Edits to a minibinder against a Pseudogymnoascus RNase III domain-containing protein

The target was an RNase III domain-containing protein from an unclassified Pseudogymnoascus.

Target sequence: MEGQSDVERTIKYHFTNPQLLAEAFEAAGVSELHKGGNKRLALVGDALIRLAILDGWFPSGASTEEGSNLVSNQASNNALKDVVERDNLVKFVVKNPCEKGRPQRTTLASTTEAIVGAVWYDCGKDFGTIQNVVDNLHISQ

Starting binder sequence: NKQEEWYKYKIAFLKIEFEAAKEAYEKVKKALKEKKKESDGDDDDEDEIDELEDELEGLGGRTKGARLLIRFFSKELKKYRKEQEKKEKEAQ

Backbone model:
Amino acid sequence: MEGQSDVERTIKYHFTNPQLLAEAFEAAGVSELHKGGNKRLALVGDALIRLAILDGWFPSGASTEEGSNLVSNQASNNALKDVVERDNLVKFVVKNPCEKGRPQRTTLASTTEAIVGAVWYDCGKDFGTIQNVVDNLHISQ
Amino acid sequence: NKQEEWYKYKIAFLKIEFEAAKEAYEKVKKALKEKKKESDGDDDDEDEIDELEDELEGLGGRTKGARLLIRFFSKELKKYRKEQEKKEKEAQ
Repeated sequence: MEGQSDVERTIKYHFTNPQLLAEAFEAAGVSELHKGGNKRLALVGDALIRLAILDGWFPSGASTEEGSNLVSNQASNNALKDVVERDNLVKFVVKNPCEKGRPQRTTLASTTEAIVGAVWYDCGKDFGTIQNVVDNLHISQ
Repeated sequence: NKQEEWYKYKIAFLKIEFEAAKEAYEKVKKALKEKKKESDGDDDDEDEIDELEDELEGLGGRTKGARLLIRFFSKELKKYRKEQEKKEKEAQ
């Protein structure tokens, strides 16, 4: 896909199956093969991002309220949208042809989640790799 | 040992996430049913219904994602324990 090297540089990960990365940038209704677009990858990526944030939080001994607030703040749609905007990746999102203008905030947030989900399947489901990608996306601070 | 504790920690955390998302899902599902029952097709009601349906979809996805990773890490834990048993037998 166009922008593959930009994404790989940002997350410091090289895809062996670039079709996974291409799927991650698809909005719903774009492809006949993936009618929901990147939703399946985003579903997995959401769970991975939340786990990565809490994996960093747990050893600190902070309260469960602090852990919950951390996840709500760092994995919010707004925070995840900021990831693709900050790294100039919005232009690579493939929109439904019927949509005009910039992709919606939820579509951009799903793109961040789907990138993480794509890495999961491409790397052979190694959580250490996911932690590195989440760090390189500056999701967990 | 630390590797087994790491798997147990991930699974335990994912189960907490699963139950929290499932509980929230049921609460939003109930709220959606009640809003649809009291709605007369008002434009403001339709917007609230759309928001609740979007939230329900997101919670459903979160529930499924947590379950998928619980299954994955549970299988990894079983494999790890099997390899440790094999090593113990070879050390005898």

All structures and outcomes here are computed predictions, and none has been tested by experiment.

Against the starting design, the I16→M mutant roughly tied on predicted affinity. I16, in the binder's first helix, had no consistent contact with the target, and methionine only grazed target T64. Such a glancing touch probably buried too little surface to matter. The starting design remained the parent sequence, the best so far and the basis for the next edit.

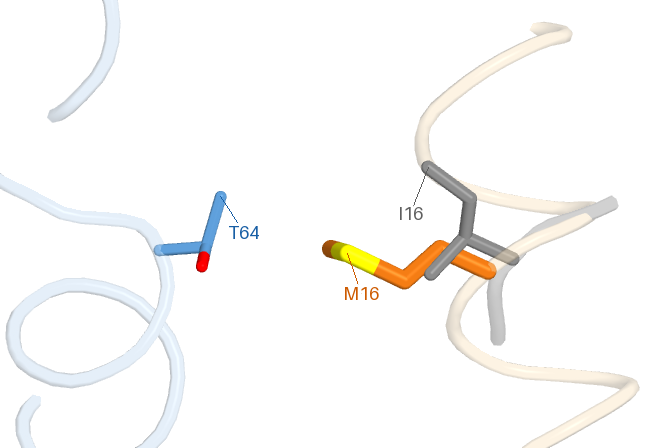
I16→M beside target T64, with the old side chain in gray, the new one in orange and target residues in blue. The close-ups each come from a single predicted structure, whose polar contacts are dashed; the description keeps to bonds found in a majority of the models.

The model suggested that G61→S with L68→V, both in the second helix, left affinity higher than before. Serine brushed target L43 as glycine had, while valine kept leucine's light contacts with target V44 and Y121 and also grazed L43. These small changes did not explain the gain, and neither edit could be credited alone. Both entered the parent sequence.

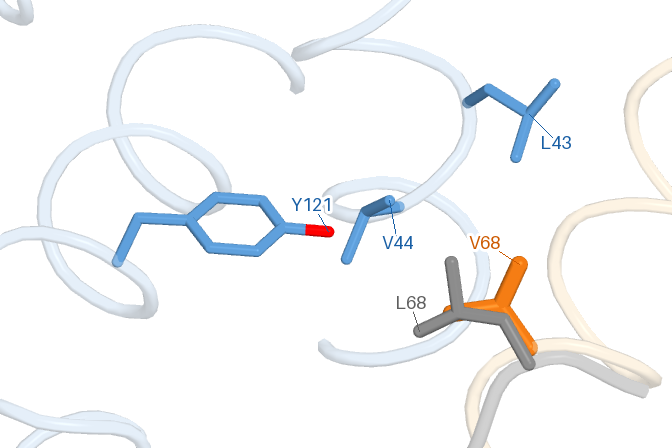
L68→V with target L43, V44 and Y121.

When F72→W was made in the second helix, predicted binding stayed about where it was. Tryptophan lay against target W120 and K125 just as phenylalanine had, so the larger ring apparently fitted without adding anything useful. The parent sequence kept F72.

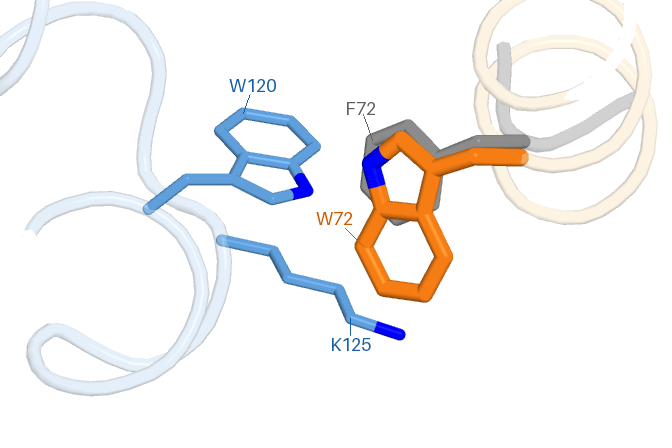
F72→W next to target W120 and K125.

F72→L was predicted to be severely detrimental to binding relative to the parent sequence. Phenylalanine had rested on target W120 and K125, but with leucine the binder could not be placed reliably. Since tryptophan was tolerated, this patch seemed to need a broad aromatic face, which suits both an indole ring and a lysine's hydrocarbon stem.

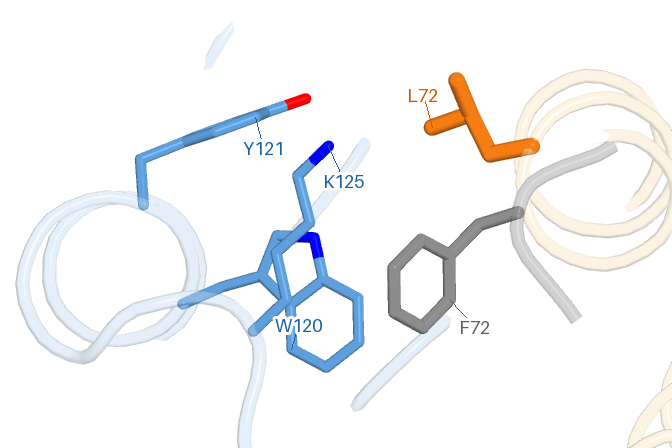
F72→L with target W120, Y121 and K125.

The computed consequence of L14→Q, in the first helix, was greatly weakened binding. Leucine had sat against target L51, and the mutant gave no convincing complex. A polar amide was presumably a poor replacement in a hydrophobic contact between leucines.

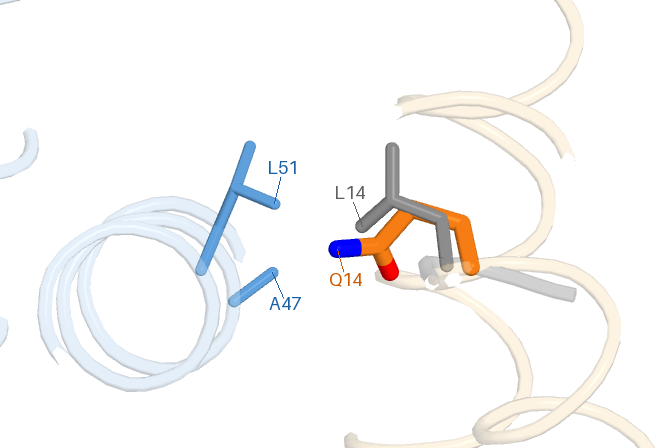
L14→Q overlaid on the parent's pose, with target A47 and L51.

The E17→K mutant was modelled as a far weaker binder than the parent sequence. From the first helix, glutamate had formed a salt bridge with target R50 and leaned on L54, whereas lysine left the binding mode uncertain. Reversing the charge probably turned attraction to the arginine into repulsion.

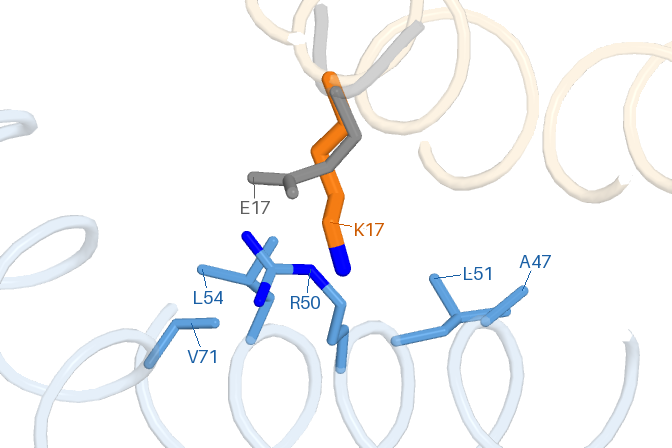
E17→K overlaid on the parent's pose, with target A47, R50, L51, L54 and V71.

Against the parent sequence, the S61→I mutant lost heavily on predicted affinity. Serine had only skimmed target L43, yet with isoleucine no dependable arrangement emerged. That slight contact hardly explained the loss, although a bulkier, beta-branched side chain may have been awkward at this point on the second helix.

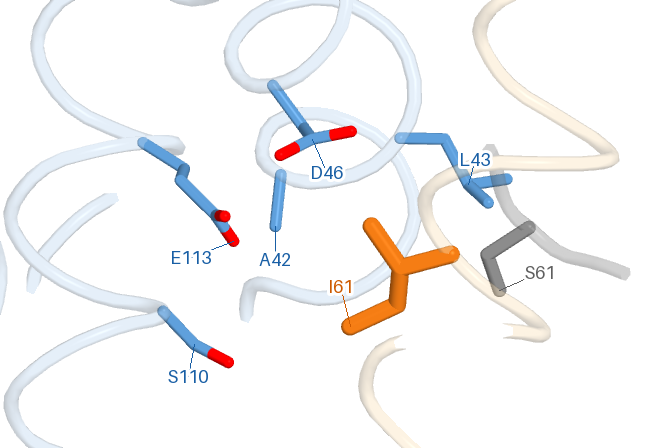
S61→I with target A42, L43, D46, S110 and E113.

The model suggested that F73→L left affinity much lower than before. This second-helix ring had packed against target L51 and F127, and the mutant had no well-defined position on the target. Leucine is also hydrophobic, so what went missing was probably the ring's reach and flat shape.

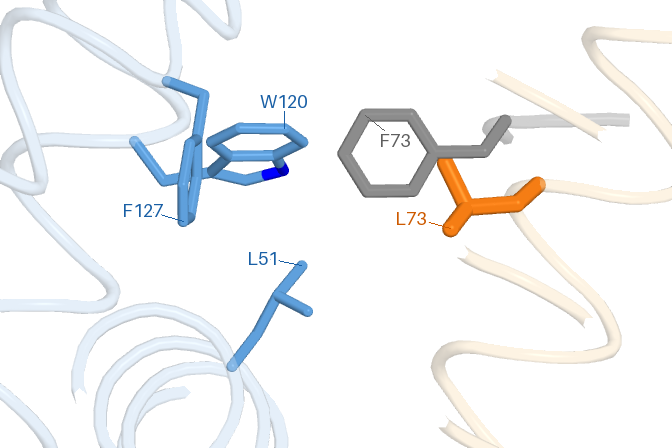
F73→L among target L51, W120 and F127.

With A66→L in the second helix, predicted binding went up. Alanine had scarcely reached target A47, while leucine settled against it, plausibly filling space left over the target's small side chain. Binder F73 lost its packing against target F127 in this model, but the mutant still came out ahead and became the parent sequence.

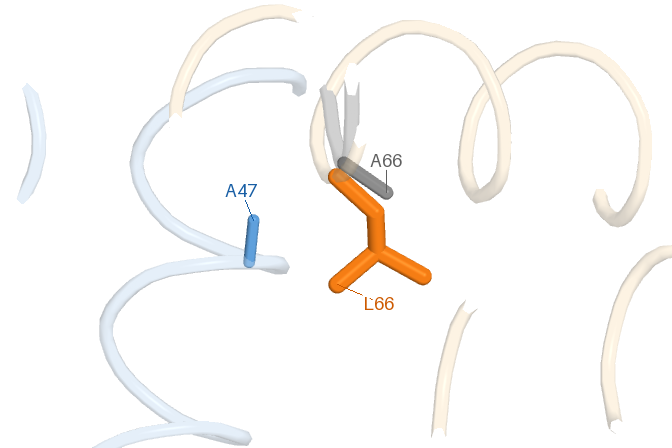
A66→L beside target A47.

F13→Y together with K64→E was expected to be highly detrimental to binding. In the first helix, F13 had covered target L51, L54, D55 and F58, while K64 in the second had lain along target L43. The double mutant could not be positioned with confidence. A hydroxyl on a largely hydrophobic patch or the charge reversal could have been responsible, but their effects were not separated.

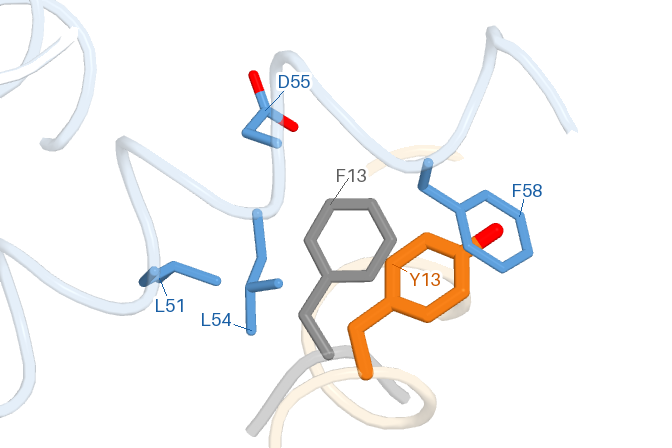
F13→Y superposed on the parent's pose, with target L51, L54, D55 and F58.

The predicted consequence of L69→T was a steep fall in binding. This second-helix leucine had nestled among target A47, L48 and W120, and threonine yielded no trustworthy complex. Shorter, more polar and less comfortable in a helix, threonine probably could not fill that hydrophobic site.

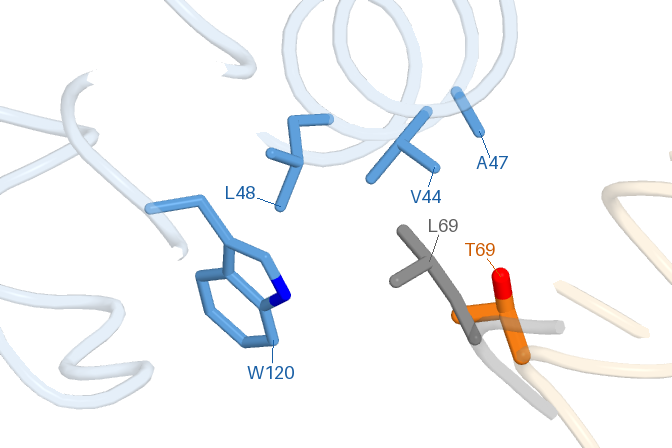
L69→T superposed on the parent's pose, with target V44, A47, L48 and W120.

The F72→M mutant was predicted to be a much weaker binder than the parent sequence. Without the ring that had met target W120 and K125, the binder's placement again became unreliable. Flexible methionine had now fared like leucine, while tryptophan had matched phenylalanine, strengthening the inference that this position needed an aromatic side chain.

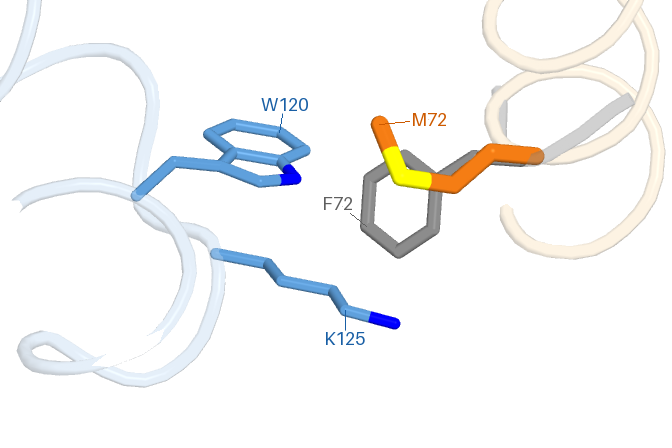
F72→M laid onto the parent's pose, with target W120 and K125.

Against the parent sequence, the E17→N mutant lost by a wide margin on computed affinity. The salt bridge to target R50 disappeared, and packing against target L54 dwindled to a light touch. A neutral residue was therefore costly too, which suggested that glutamate's charge and reach mattered in themselves, beyond any repulsion lysine had introduced.

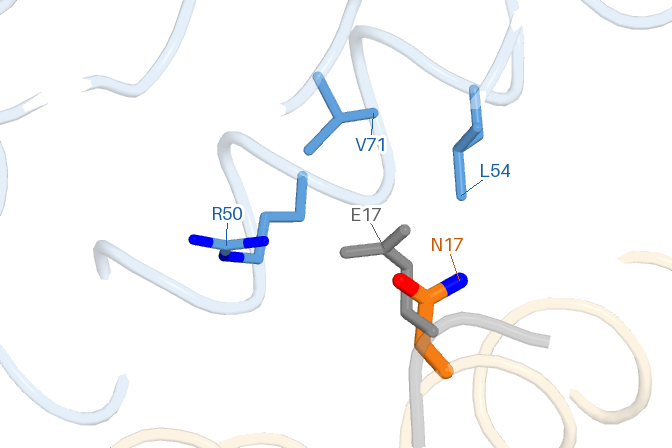
E17→N with target R50, L54 and V71.

The model suggested that K10→Y, in the first helix, raised affinity for the target. Lysine had rested against target L51 and F127, but its salt bridge to target D55, seen in the starting design, was already absent from the parent sequence. Tyrosine packed against L51, F127 and D55 alike. Its ring probably suited the hydrophobic residues better, with a hydroxyl compatible with the neighbouring acid. The edit was carried forward.

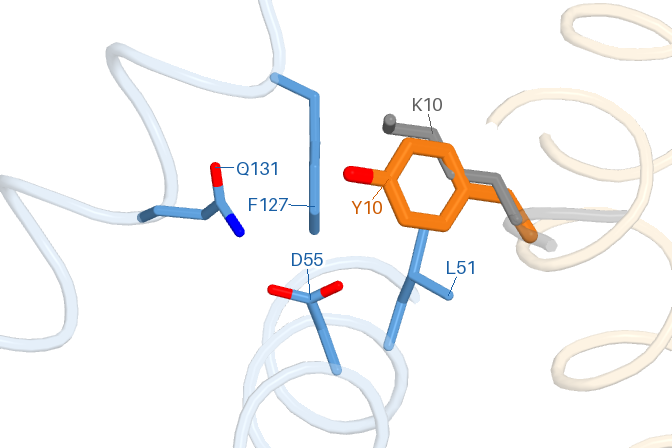
K10→Y with target L51, D55, F127 and Q131.

When Y9→R was made next door, predicted binding dropped sharply, and no clear binding mode remained. In the starting design, Y9 had hydrogen-bonded to the backbone of target L54 and lain against D55 and F58, but in the parent sequence it had no persistent target contact. The parent's contacts thus did not explain this result.

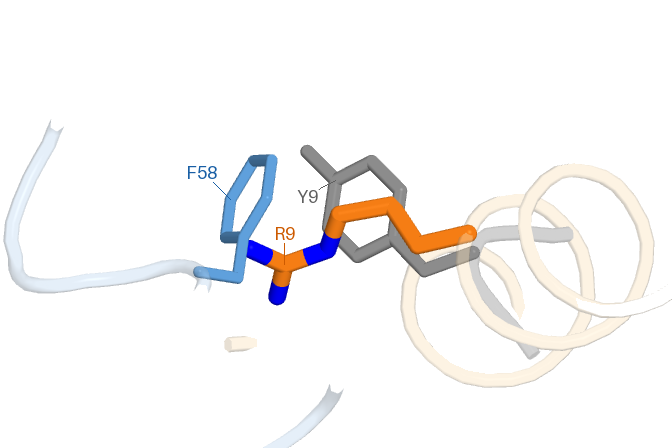
Y9→R laid onto the parent's pose, with target F58.

L14→Y combined with L69→F was predicted to be very damaging to binding relative to the parent sequence. Binder L14 had met target L51, and binder L69 had fitted against target A47, L48 and W120. With both enlarged to aromatics, the model found no assured fit. Crowding was a reasonable guess, though it could not be assigned to either site.

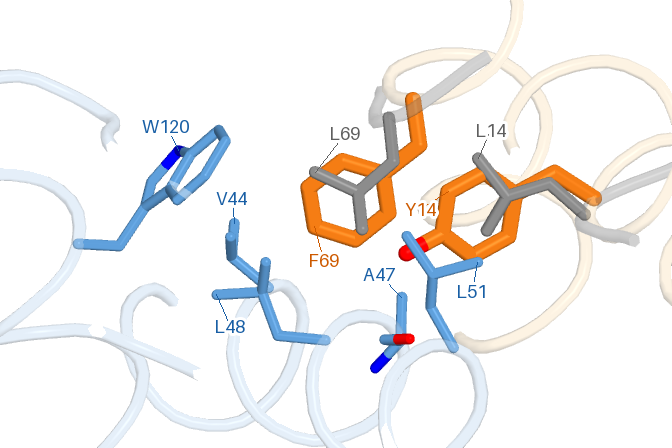
L69→F and L14→Y overlaid on the parent's pose, with target V44, A47, L48, L51 and W120.

The modelled consequence of R62→Y with K64→I, both in the second helix, was much weaker binding. R62 had packed against target R50 despite their like charges, and K64 against target L43. Removing that apparent repulsion might have looked helpful, yet the mutant's position on the target was unresolved. Either original side chain may have supplied useful packing, and the pair could not show which.

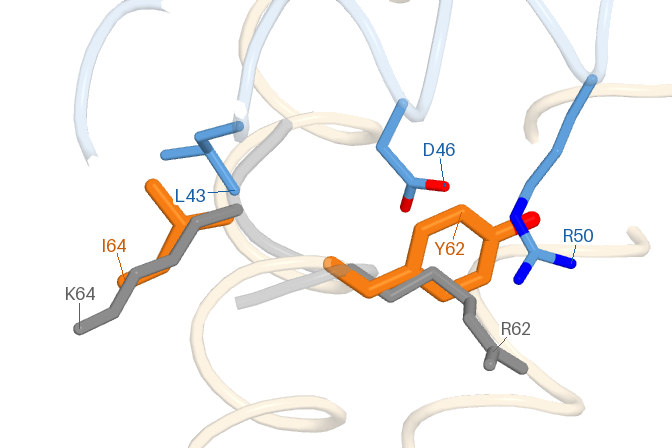
R62→Y and K64→I with target L43, D46 and R50.

The S61→W mutant was computed to be a weaker binder than the parent sequence. Where serine had just brushed target L43, tryptophan pressed against both K39 and L43, so added contact did not bring a better result. The smaller isoleucine had suffered a larger loss against its own parent, hinting that shape mattered here as well as bulk.

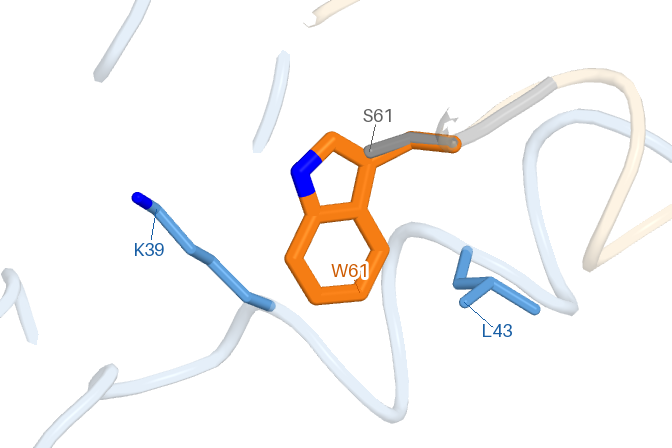
S61→W beside target K39 and L43.

Against the parent sequence, the mutant carrying E17→V and L69→N lost badly on predicted affinity, and no credible complex emerged. Valine could not replace glutamate's salt bridge to target R50, and asparagine put a polar group where leucine had met target A47, L48 and W120. Both positions had been sensitive to single edits, so either or both could have caused the loss.

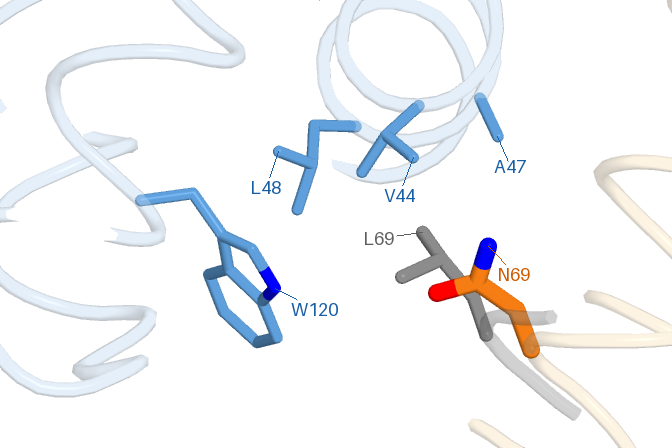
L69→N superposed on the parent's pose, with target V44, A47, L48 and W120.

The best design overall carried K10→Y, G61→S, A66→L and L68→V. It was predicted to bind far better than the starting design, with a confidently modelled interface in which binder F73 once more packed against target F127.

Final binder sequence: NKQEEWYKYYIAFLKIEFEAAKEAYEKVKKALKEKKKESDGDDDDEDEIDELEDELEGLGSRTKGLRVLIRFFSKELKKYRKEQEKKEKEAQ

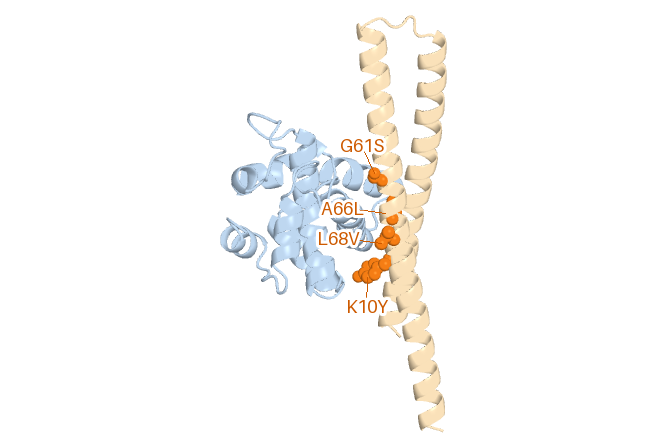
The whole final complex, with the target in pale blue, the binder in pale orange and side chains that differ from the start as orange spheres.

The predictions favored a binder whose two helices laid well-fitted hydrophobic side chains across a largely helical target surface. On the first helix, that meant tyrosine at 10 against target L51, D55 and F127, phenylalanine at 13 over target L51, L54 and F58, and leucine at 14 on target L51. On the second, it meant leucine at 66 over target A47, leucine at 69 among target A47, L48 and W120, phenylalanine or tryptophan at 72 against target W120 and K125, and phenylalanine at 73 against target L51 and F127.

Among the charged positions, the predictions most clearly favored glutamate at 17, paired with target R50. Binder E57 also formed a salt bridge, with target K39, but was never edited. Binder F13, R62 and K64 were changed only in double mutants, so the case for keeping each was less direct, and S61 and V68 were supported as an improvement only together. The predictions argued against replacing the rings at binder positions 72 and 73 with nonaromatic side chains, putting polar residues at 14 or 69, giving up the acid at 17, adding bulk at 61, or exchanging Y9 for arginine.